# Reshaping an antibody interface against FliT

The starting design was an antibody Fv placed against helices of the flagellar protein FliT from Halorhodospira. All structures and binding effects described here were inferred by computation, not observed in experiments.

Target sequence: MAGGEGSGGGEERAAVAVTARRLRELSRQMRRCAEAGDWDGVMERNGLREKQARQLPEDPNHPGADLARQALAESLECDRAVRAWMEAERDRLGAASRDEHHQREARDAYSRYSD

Starting design: VH: EVQLVESGGGLVQPGGSLRLSCAASGFTFSSYSMNWVRQAPGKGLEWVGEIRNKANSYTTHYAESVKGRFTISRDDSKNSLYLQMNSLKTEDTAVYYCARASLLSGDDSLTGLGFSPWGQGTTVTVSS VL: DIVMTQTPLSLSVTPGQPASISCKSSQSLLGSNNFTSLNWVLQKPGQSPQRLIYEVDNRASGVPDRFSGSGSGTDFTLKISRVEAEDVGVYYCMQDLSGVTFGQGTKLEIK

Structure prediction before any mutation:
């Protein structure tokens, strides 16, 4: 029952898979935070994600090296998606500010975002 | 400014009912799970319960001490959280705080981010 | 319910000296996602509670670096490297893995 002595490459790969799942969950939450305008939430989750990523193997011969590469690629794609969301939201606010009645309010909003 | 303001506290007799409200501003209320926490005079903090966001089907959970007597609800269109308290007991006397939990969207399994912000509290006194 | 036990319940510290608060949970706070759902909350005199540390060792925004958290599983510690007068208040550990429960609180006072 306790045949735990055969724990080599299988256990090392399984640990990478757990880390990869944590990275994916943090990335999913980062996207939701961004969509909600919760940039503190994005920053907090990114910090947690960076801590998890440091646990990934760098050795290309590690049993979980492919899982590690895929997890990092997914994290980078999340970064691109969050940046794209932020830029699209800025462009939408810029288009809305062309209304003459709201020009001053839009300048104040731009000032807050550009800091 | 992110802000939570409780209201509806007061004096009530044992067996009575009272409804608390929490008005939220400065953030997207509908994206967050919300909590009620209470503090009896001179005592520590005690969690009352939570209500999750729409993406999590507004699921509620309660501390055992209040199950069946208290009901948490929310109205996202009014940025408001509510606590309906029925069959009140003297041990329900406390300051009641609303608190915002971490952002949850769907099947969020990540925990450990705690509550921020907290409201200023509203006082409920249950006495005969 | 997960029971949270703090020690000491009261702590009197000379300014500039360190302080340490222990928190023990009745079961592991390690979640299936491999995060540990342990937080610290500070309630200053006359104020509402505020988040101090989340997920064991992450300082909330605006919290000075003299505050640090550590621990794993069921045993956790909050440390203040050099206590200042503004640190007075009641410190609670808090789990949010299964429902939410708080420790009893540790009242920190200045000698």
């Amino acid at each position: 029952m306790a045949g735990g002595e055969g724990s080599g490459g299988g256990e090392e790969r399984a640990a990478v898979a757990v880390t990869a799942r944590r990275l994916r969950e943090l990335s999913r939450q980062m996207r939701r935070c961004a969509e909600a305008g919760d940039w503190d939430g994005v920053m907090e989750r990114n910090g947690l994600r960076e801590k998890q990523a440091r646990q990934l193997p760098e050795d290309p011969n590690h049993p979980g090296a492919d899982l590690a590469r895929q997890a990092l690629a997914e994290s980078l794609e999340c970064d691109r998606a969050v940046r794209a969301w932020m830029e699209a939201e800025r462009d939408r606010l810029g288009a809305a500010s062309r209304d003459e009645h709201h020009q001053r309010e839009a300048r104040d909003a731009y000032s807050r975002y550009s800091d | 400014e992110v802000q939570l303001v409780e209201s509806g506290g007061g004096l009530v007799q044992p067996g009575g009912s009272l409804r608390l409200s929490c008005a939220a501003s400065g953030f997207t209320f509908s994206s967050y799970s919300m909590n009620w926490v209470r503090q009896a005079p001179g005592k520590g903090l005690e969690w009352v319960g939570e209500i999750r966001n729409k993406a999590n089907s507004y699921t509620t959970h309660y501390a055992e001490s209040v199950k069946g007597r208290f009901t948490i609800s929310r109205d996202d269109s009014k940025n408001s959280l509510y606590l309906q308290m029925n069959s009140l007991k003297t041990e329900d006397t406390a300051v009641y705080y609303c608190a915002r939990a971490s952002l949850l969207s769907g099947d969020d399994s990540l925990t450990g981010l705690g509550f921020s912000p907290w409201g200023q509290g509203t006082t409920v006194t249950v006495s005969s | 319910d997960i029971v949270m036990t703090q020690t000491p319940l009261s702590l009197s510290v000379t300014p500039g000296q360190p302080a340490s608060i222990s928190c023990k949970s009745s079961q592991s706070l390690l979640g299936s996602n491999n995060f540990t759902s342990l937080n610290w909350v500070l309630q200053k005199p006359g104020q509402s509670p505020q988040r101090l540390i989340y997920e064991v060792d992450n300082r909330a925004s605006g919290v000075p670096d003299r505050f640090s958290g550590s621990g794993s599983g069921t045993d956790f510690t909050l440390k203040i490297s050099r206590v200042e007068a503004e640190d007075v208040g009641v410190y609670y550990c808090m789990q949010d893995l299964s429902g939410v429960t708080f420790g009893q609180g540790t009242k920190l006072e200045i000698k």

The prefixes H: and L: mark the binder's heavy and light chains, each numbered sequentially; unprefixed residues belong to the target.

The light chain met a largely charged surface. In CDR-L1, L:N33, L:N34 and L:F35 gathered around R22. Framework residues L:R51 and L:Y54 engaged E44, and L:D57 formed a salt bridge with K51. In the heavy chain, H:Y32 hydrogen-bonded to D38, H:L110 lay against E25 and L26, and H:L113 against L48. H:D107 paired with R28, although both it and H:D108 sat near the like charge of E25.

## H:S105->D, L:Y54->F and L:N58->D

Together, H:S105->D, L:Y54->F and L:N58->D left predicted affinity about the same. The phenylalanine kept the E44 contact and added L48, while L:D58 in CDR-L2 formed a salt bridge with K51. In CDR-H3, H:D105 lost the serine's faint contact with R32. The new interactions brought no evident net benefit, and the starting design remained the running best.

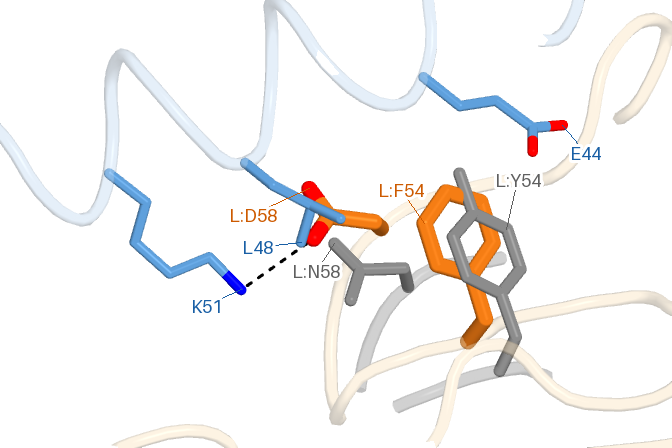
L:Y54->F and L:N58->D near E44, L48 and K51, with old side chains gray, new ones orange and target residues blue. Here and below, any dashes link polar atoms that lie close in one sampled model; the discussion ignores those that don't recur across predictions.

## H:S33->A, L:N33->D and L:F35->T

With H:S33->A, L:N33->D and L:F35->T, the modelled interaction got stronger. L:N33 had made a backbone hydrogen bond with R22; the aspartate packed against that arginine and formed a salt bridge. The smaller L:T35 kept R22 but gave up L48 and Q52. Position H:33 in CDR-H1 had no lasting contact in either form.

Elsewhere, L:E55 paired with R22, L:N58 hydrogen-bonded to K51, and H:L104 met C33. Placing negative charge around R22 plausibly helped, though no replacement was isolated. This design became the running best.

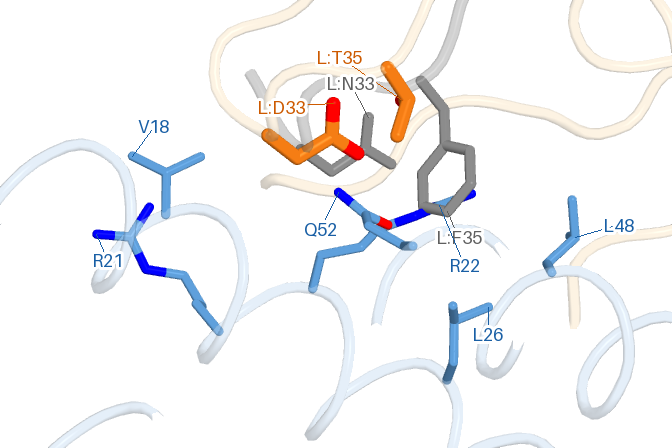
L:F35->T and L:N33->D beside R22, L48 and Q52.

## H:L110->I

The CDR-H3 replacement H:L110->I was predicted to be harmless, with no clear gain. Leucine had rested against R22, E25 and Q29, whereas its isomer touched E25 and L26, and H:T28 lost a contact with A36. One packing arrangement apparently served about as well as the other. Leucine was retained.

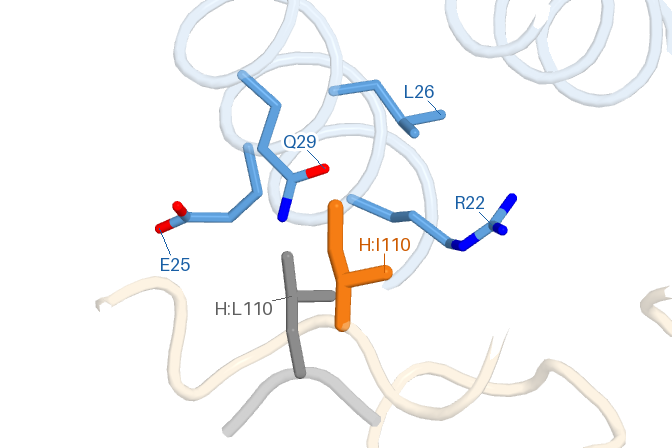
H:L110->I among R22, E25, L26 and Q29.

## L:N58->Q

Predicted affinity rose with L:N58->Q. Asparagine had hydrogen-bonded to K51; glutamine, one methylene longer, packed against it instead. Backbone hydrogen bonds appeared between L:D33 and Q52, L:N34 and Q55, and L:E55 and K51, while H:T28 left A36 and H:L104 left C33. The benefit may therefore have come from better seating of the light-chain loops. The replacement was carried forward.

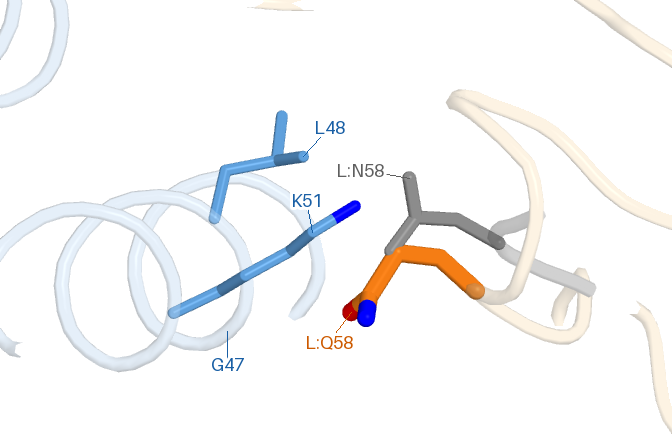
L:N58->Q beside G47, L48 and K51.

## H:L103->V, H:L110->F and L:Q58->Y

The design combining H:L103->V, H:L110->F and L:Q58->Y was far inferior by the score. Previously, H:L103 in CDR-H3 had grazed Q29 and R45, H:L110 had contacted R22 and E25, and L:Q58 had lain against K51. The variant could not be placed reliably on FliT, so no new contacts could explain the loss. It was discarded.

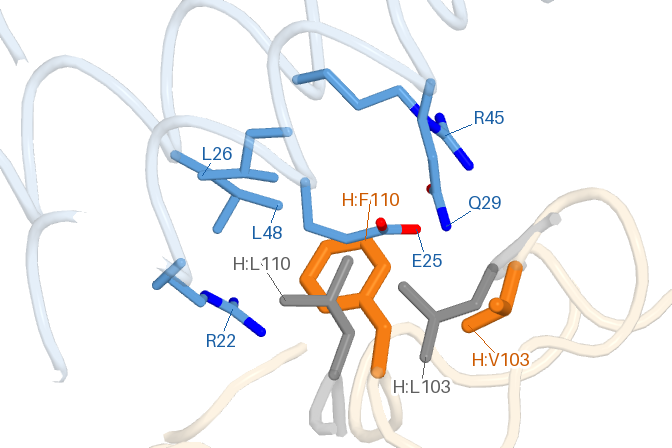
H:L110->F and H:L103->V with R22, E25, Q29 and R45.

## H:L104->A

On its own, H:L104->A in CDR-H3 was predicted to be harmful. Alanine preserved both the packing and the backbone hydrogen bond with Q29, but H:Y32 lost its bond to D38, even as L:E55 gained packing against K51. Trimming the leucine may have shifted the heavy chain, since the local contacts offered little explanation. The running best was unchanged.

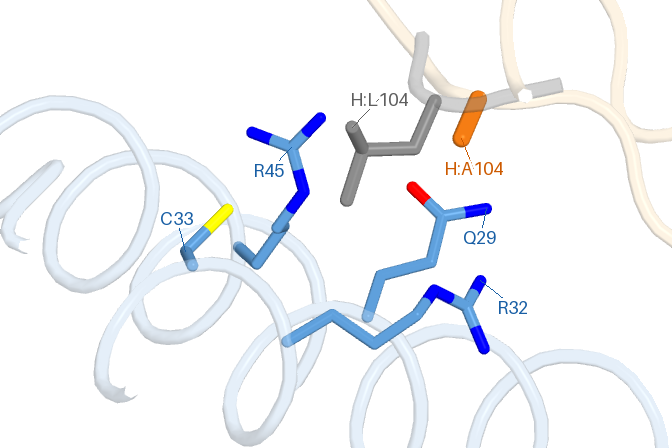
H:L104->A near Q29, R32, C33 and R45.

## H:L104->A, L:N34->K and L:Q58->Y

Predicted affinity fell sharply with H:L104->A, L:N34->K and L:Q58->Y. The original residues had engaged Q29, Q55 and K51, respectively, but the variant had no dependable binding geometry. A lysine might have been unwelcome in a loop facing R22, although its effect could not be separated from the others. None was kept.

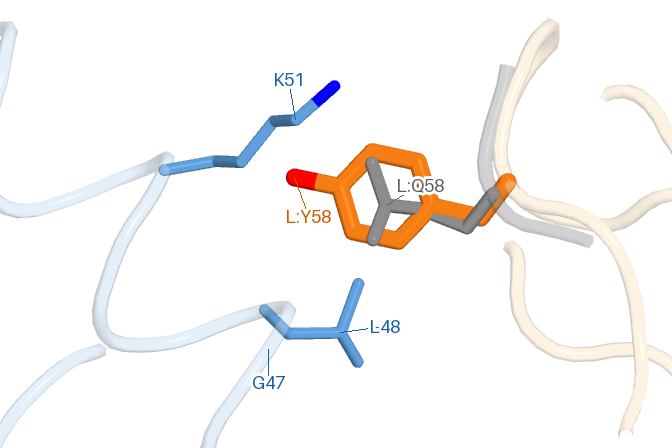
L:Q58->Y with G47, L48 and K51.

## L:N34->S, L:T35->N and L:D57->G

The modelled interaction became much weaker after L:N34->S, L:T35->N and L:D57->G. These positions had supplied a backbone hydrogen bond to Q55, packing against R22 and a salt bridge with K51. Glycine could not provide that charge pairing, which was one possible cause, but the new complex was too uncertain to interpret. The running best stood.

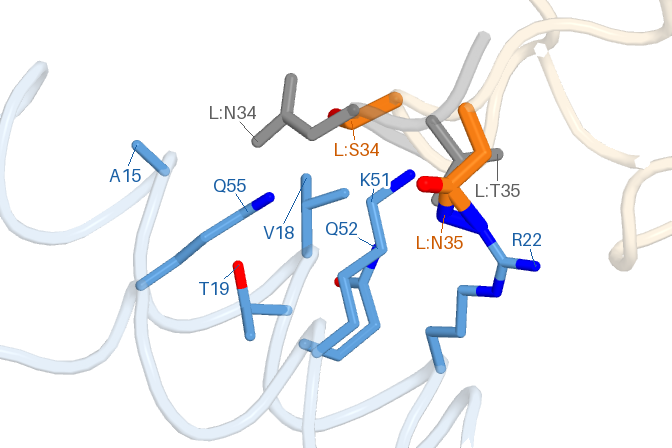
L:N34->S and L:T35->N near R22, K51, Q52 and Q55.

## H:L113->T

The CDR-H3 replacement H:L113->T was predicted to be helpful. Leucine had packed against L48, whereas threonine only brushed L48 and R22. Meanwhile H:L103 settled onto L48, and the bond between H:Y32 and D38 disappeared. A smaller side chain can make room for a neighbour to fit better, which may have happened here. This design became the running best.

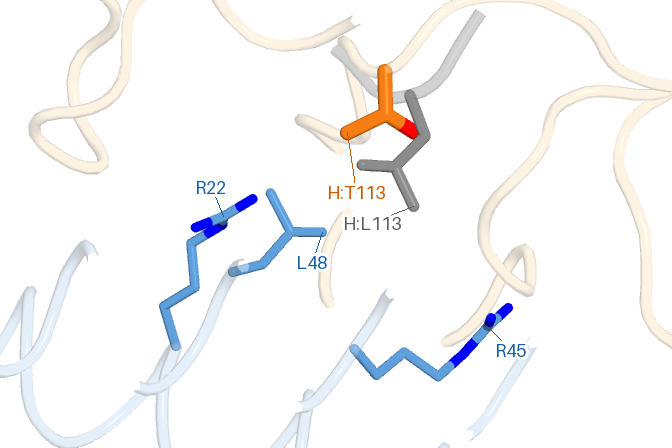
H:L113->T beside R22, R45 and L48.

## H:S116->T

Predicted affinity hardly moved with H:S116->T. Neither residue at this CDR-H3 position held a steady contact with FliT. H:S102 gained a hydrogen bond to E44 and L:E55 packed against K51, but H:L103 left L48. These indirect changes may have cancelled out, and serine stayed.

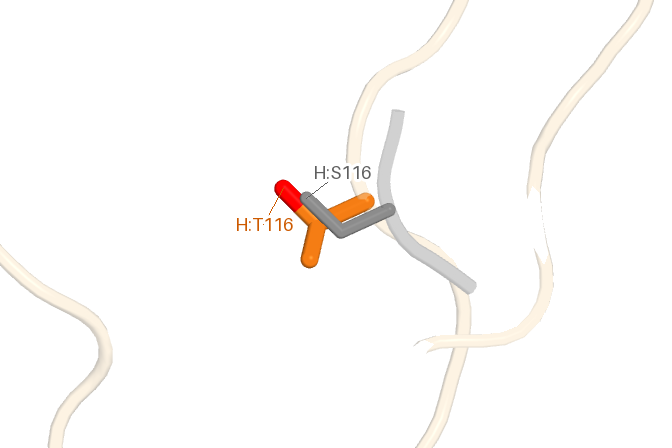
H:S116->T, with no target residue near enough to be drawn.

## H:L104->A, H:F115->R and L:Q58->Y

The combination of H:L104->A, H:F115->R and L:Q58->Y was predicted to be very harmful. H:L104 had contacted Q29 and R32, and L:Q58 had contacted K51, while H:F115 in CDR-H3 had no stable target partner. No trustworthy pose emerged, and the design was dropped. Every design containing L:Y58 had behaved this way, casting suspicion on the tyrosine without isolating it.

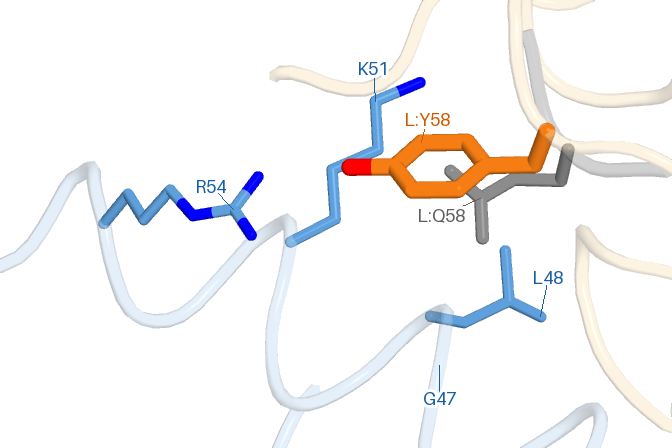
L:Q58->Y near G47, L48, K51 and R54, with the variant overlaid on the earlier design's pose.

## L:V56->Y

With L:V56->Y in CDR-L2, predicted affinity fell steeply. Valine had made no persistent target contact; tyrosine reached K51, but H:L103 lost its packing against L48. The bulky ring may have disturbed the fit around an already well-surrounded lysine, at a cost exceeding the value of its own contact. Valine was retained.

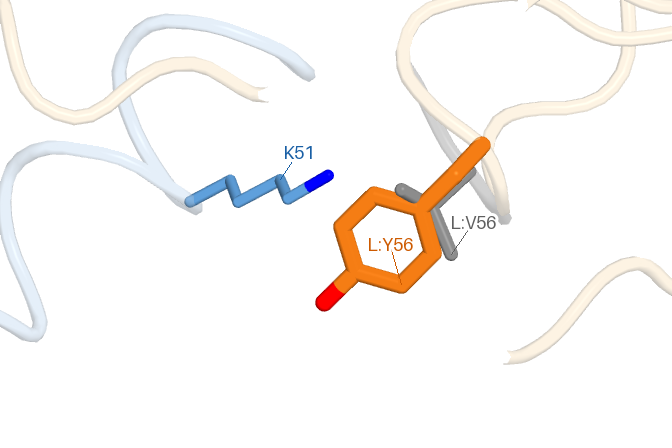
L:V56->Y next to K51.

## H:D107->Y, H:L110->Y and H:T113->L

Introducing H:D107->Y, H:L110->Y and H:T113->L into CDR-H3 made the modelled interaction far weaker. H:Y107 packed against R22 and E25, where the aspartate by then had no steady partner, and H:Y110 lost the leucine's light touch on R22. The restored H:L113 contacted L48, and H:Y32 regained D38. However, H:L103 left R45 and L48, and L:Q58 left K51. Undoing the threonine replacement probably contributed, though the tyrosines' share was unknown. The design was set aside.

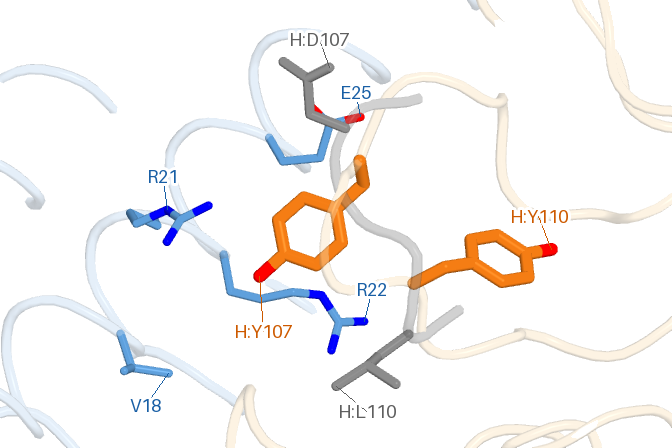
H:D107->Y and H:L110->Y near V18, R21, R22 and E25.

## H:T113->Y

H:T113->Y alone gave a design greatly inferior by the score. Tyrosine packed against L48, which threonine had only skimmed, and H:L103 again lost R45 and L48. The light chain also adjusted: L:N34 gained hydrogen bonds to Q52 and Q55, L:Q58 reached L48, and L:D33 lost its bond to Q52. Leucine and tyrosine both suggested that bulk at H:113 competed with H:L103. Threonine stayed.

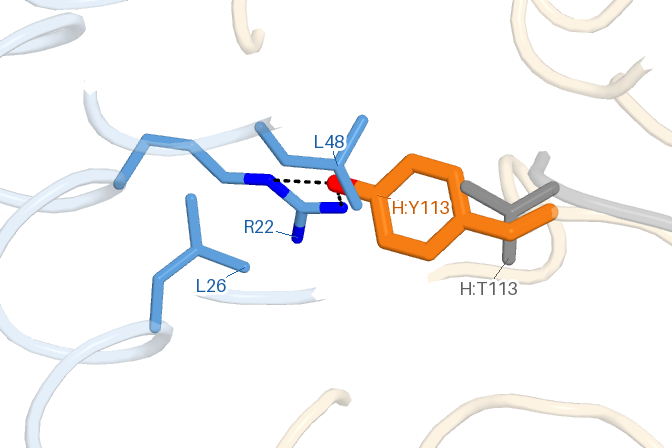
H:T113->Y beside R22, L26 and L48.

## H:L104->A, H:D107->E and H:D108->L

Predicted affinity rose with the CDR-H3 replacements H:L104->A, H:D107->E and H:D108->L. Alanine kept the backbone hydrogen bond to Q29 but lost packing against Q29 and R32. Position H:107 still lacked a steady partner. Where H:D108 had been unengaged, leucine lay against R21 and E25. L:E55 gained packing against K51 and lost its salt bridge with R22.

Exchanging an acid near E25 for a nonpolar side chain plausibly helped, since charged residues also offer hydrocarbon stems to pack against. That replacement was not isolated, however, and the alanine had been unfavorable alone in an earlier background. All three were carried forward.

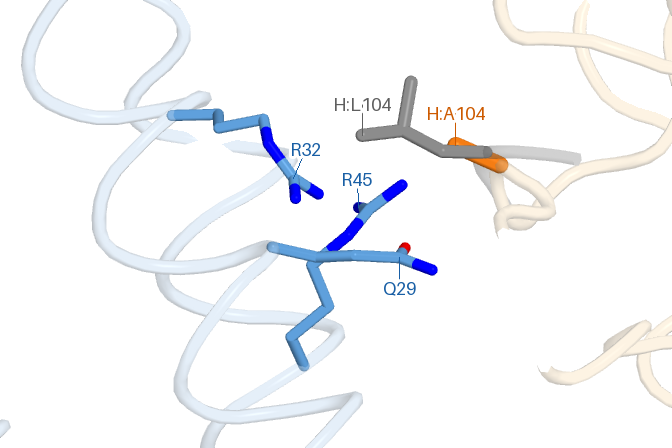
H:L104->A with Q29, R32 and R45.

## The resulting design

This last design was the best overall, far superior to the start by the score, and its interface was predicted with confidence. It carried H:S33->A, H:L104->A, H:D107->E, H:D108->L, H:L113->T, L:N33->D, L:F35->T and L:N58->Q.

Final sequence: VH: EVQLVESGGGLVQPGGSLRLSCAASGFTFSSYAMNWVRQAPGKGLEWVGEIRNKANSYTTHYAESVKGRFTISRDDSKNSLYLQMNSLKTEDTAVYYCARASLASGELSLTGTGFSPWGQGTTVTVSS VL: DIVMTQTPLSLSVTPGQPASISCKSSQSLLGSDNTTSLNWVLQKPGQSPQRLIYEVDQRASGVPDRFSGSGSGTDFTLKISRVEAEDVGVYYCMQDLSGVTFGQGTKLEIK

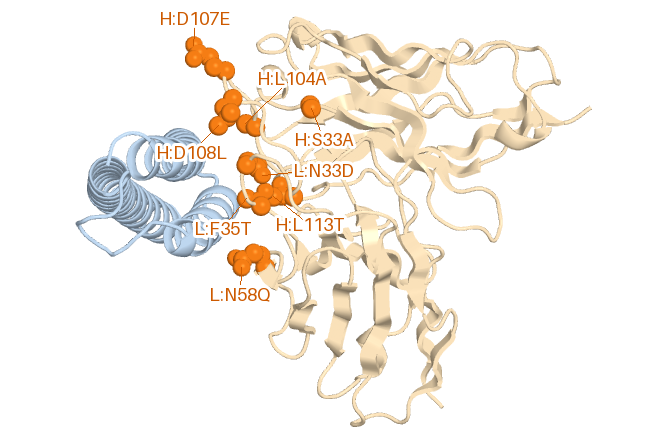
The whole final complex, with the target pale blue, the binder pale orange and side chains that differ from the start as orange spheres.

## What FliT wants from a binder

The predictions favored complementary charges on the light chain: L:D33 against R22, L:E55 and L:D57 against K51, and L:R51 against E44. Around these, compact L:T35 touched R22, flexible L:Q58 lay along K51, aromatic L:Y54 covered E44 and L48, and L:S61 hydrogen-bonded to D40. Backbone hydrogen bonds tied L:D33 to Q52, L:N34 to Q55 and H:A104 to Q29.

In CDR-H3, they favored aliphatic packing, with H:L103 on R45 and L48, H:L108 on R21 and E25, and H:L110 on E25. The small H:T113 could share L48 with H:L103.

They disfavored larger residues at H:113 and tyrosine at L:56. Tyrosine at L:58, aromatics at H:110 and removal of the L:D57 charge were also suspect, though tested only in combinations. An added contact was a poor bargain in these models when a bulky side chain made it at the expense of a neighbour's packing.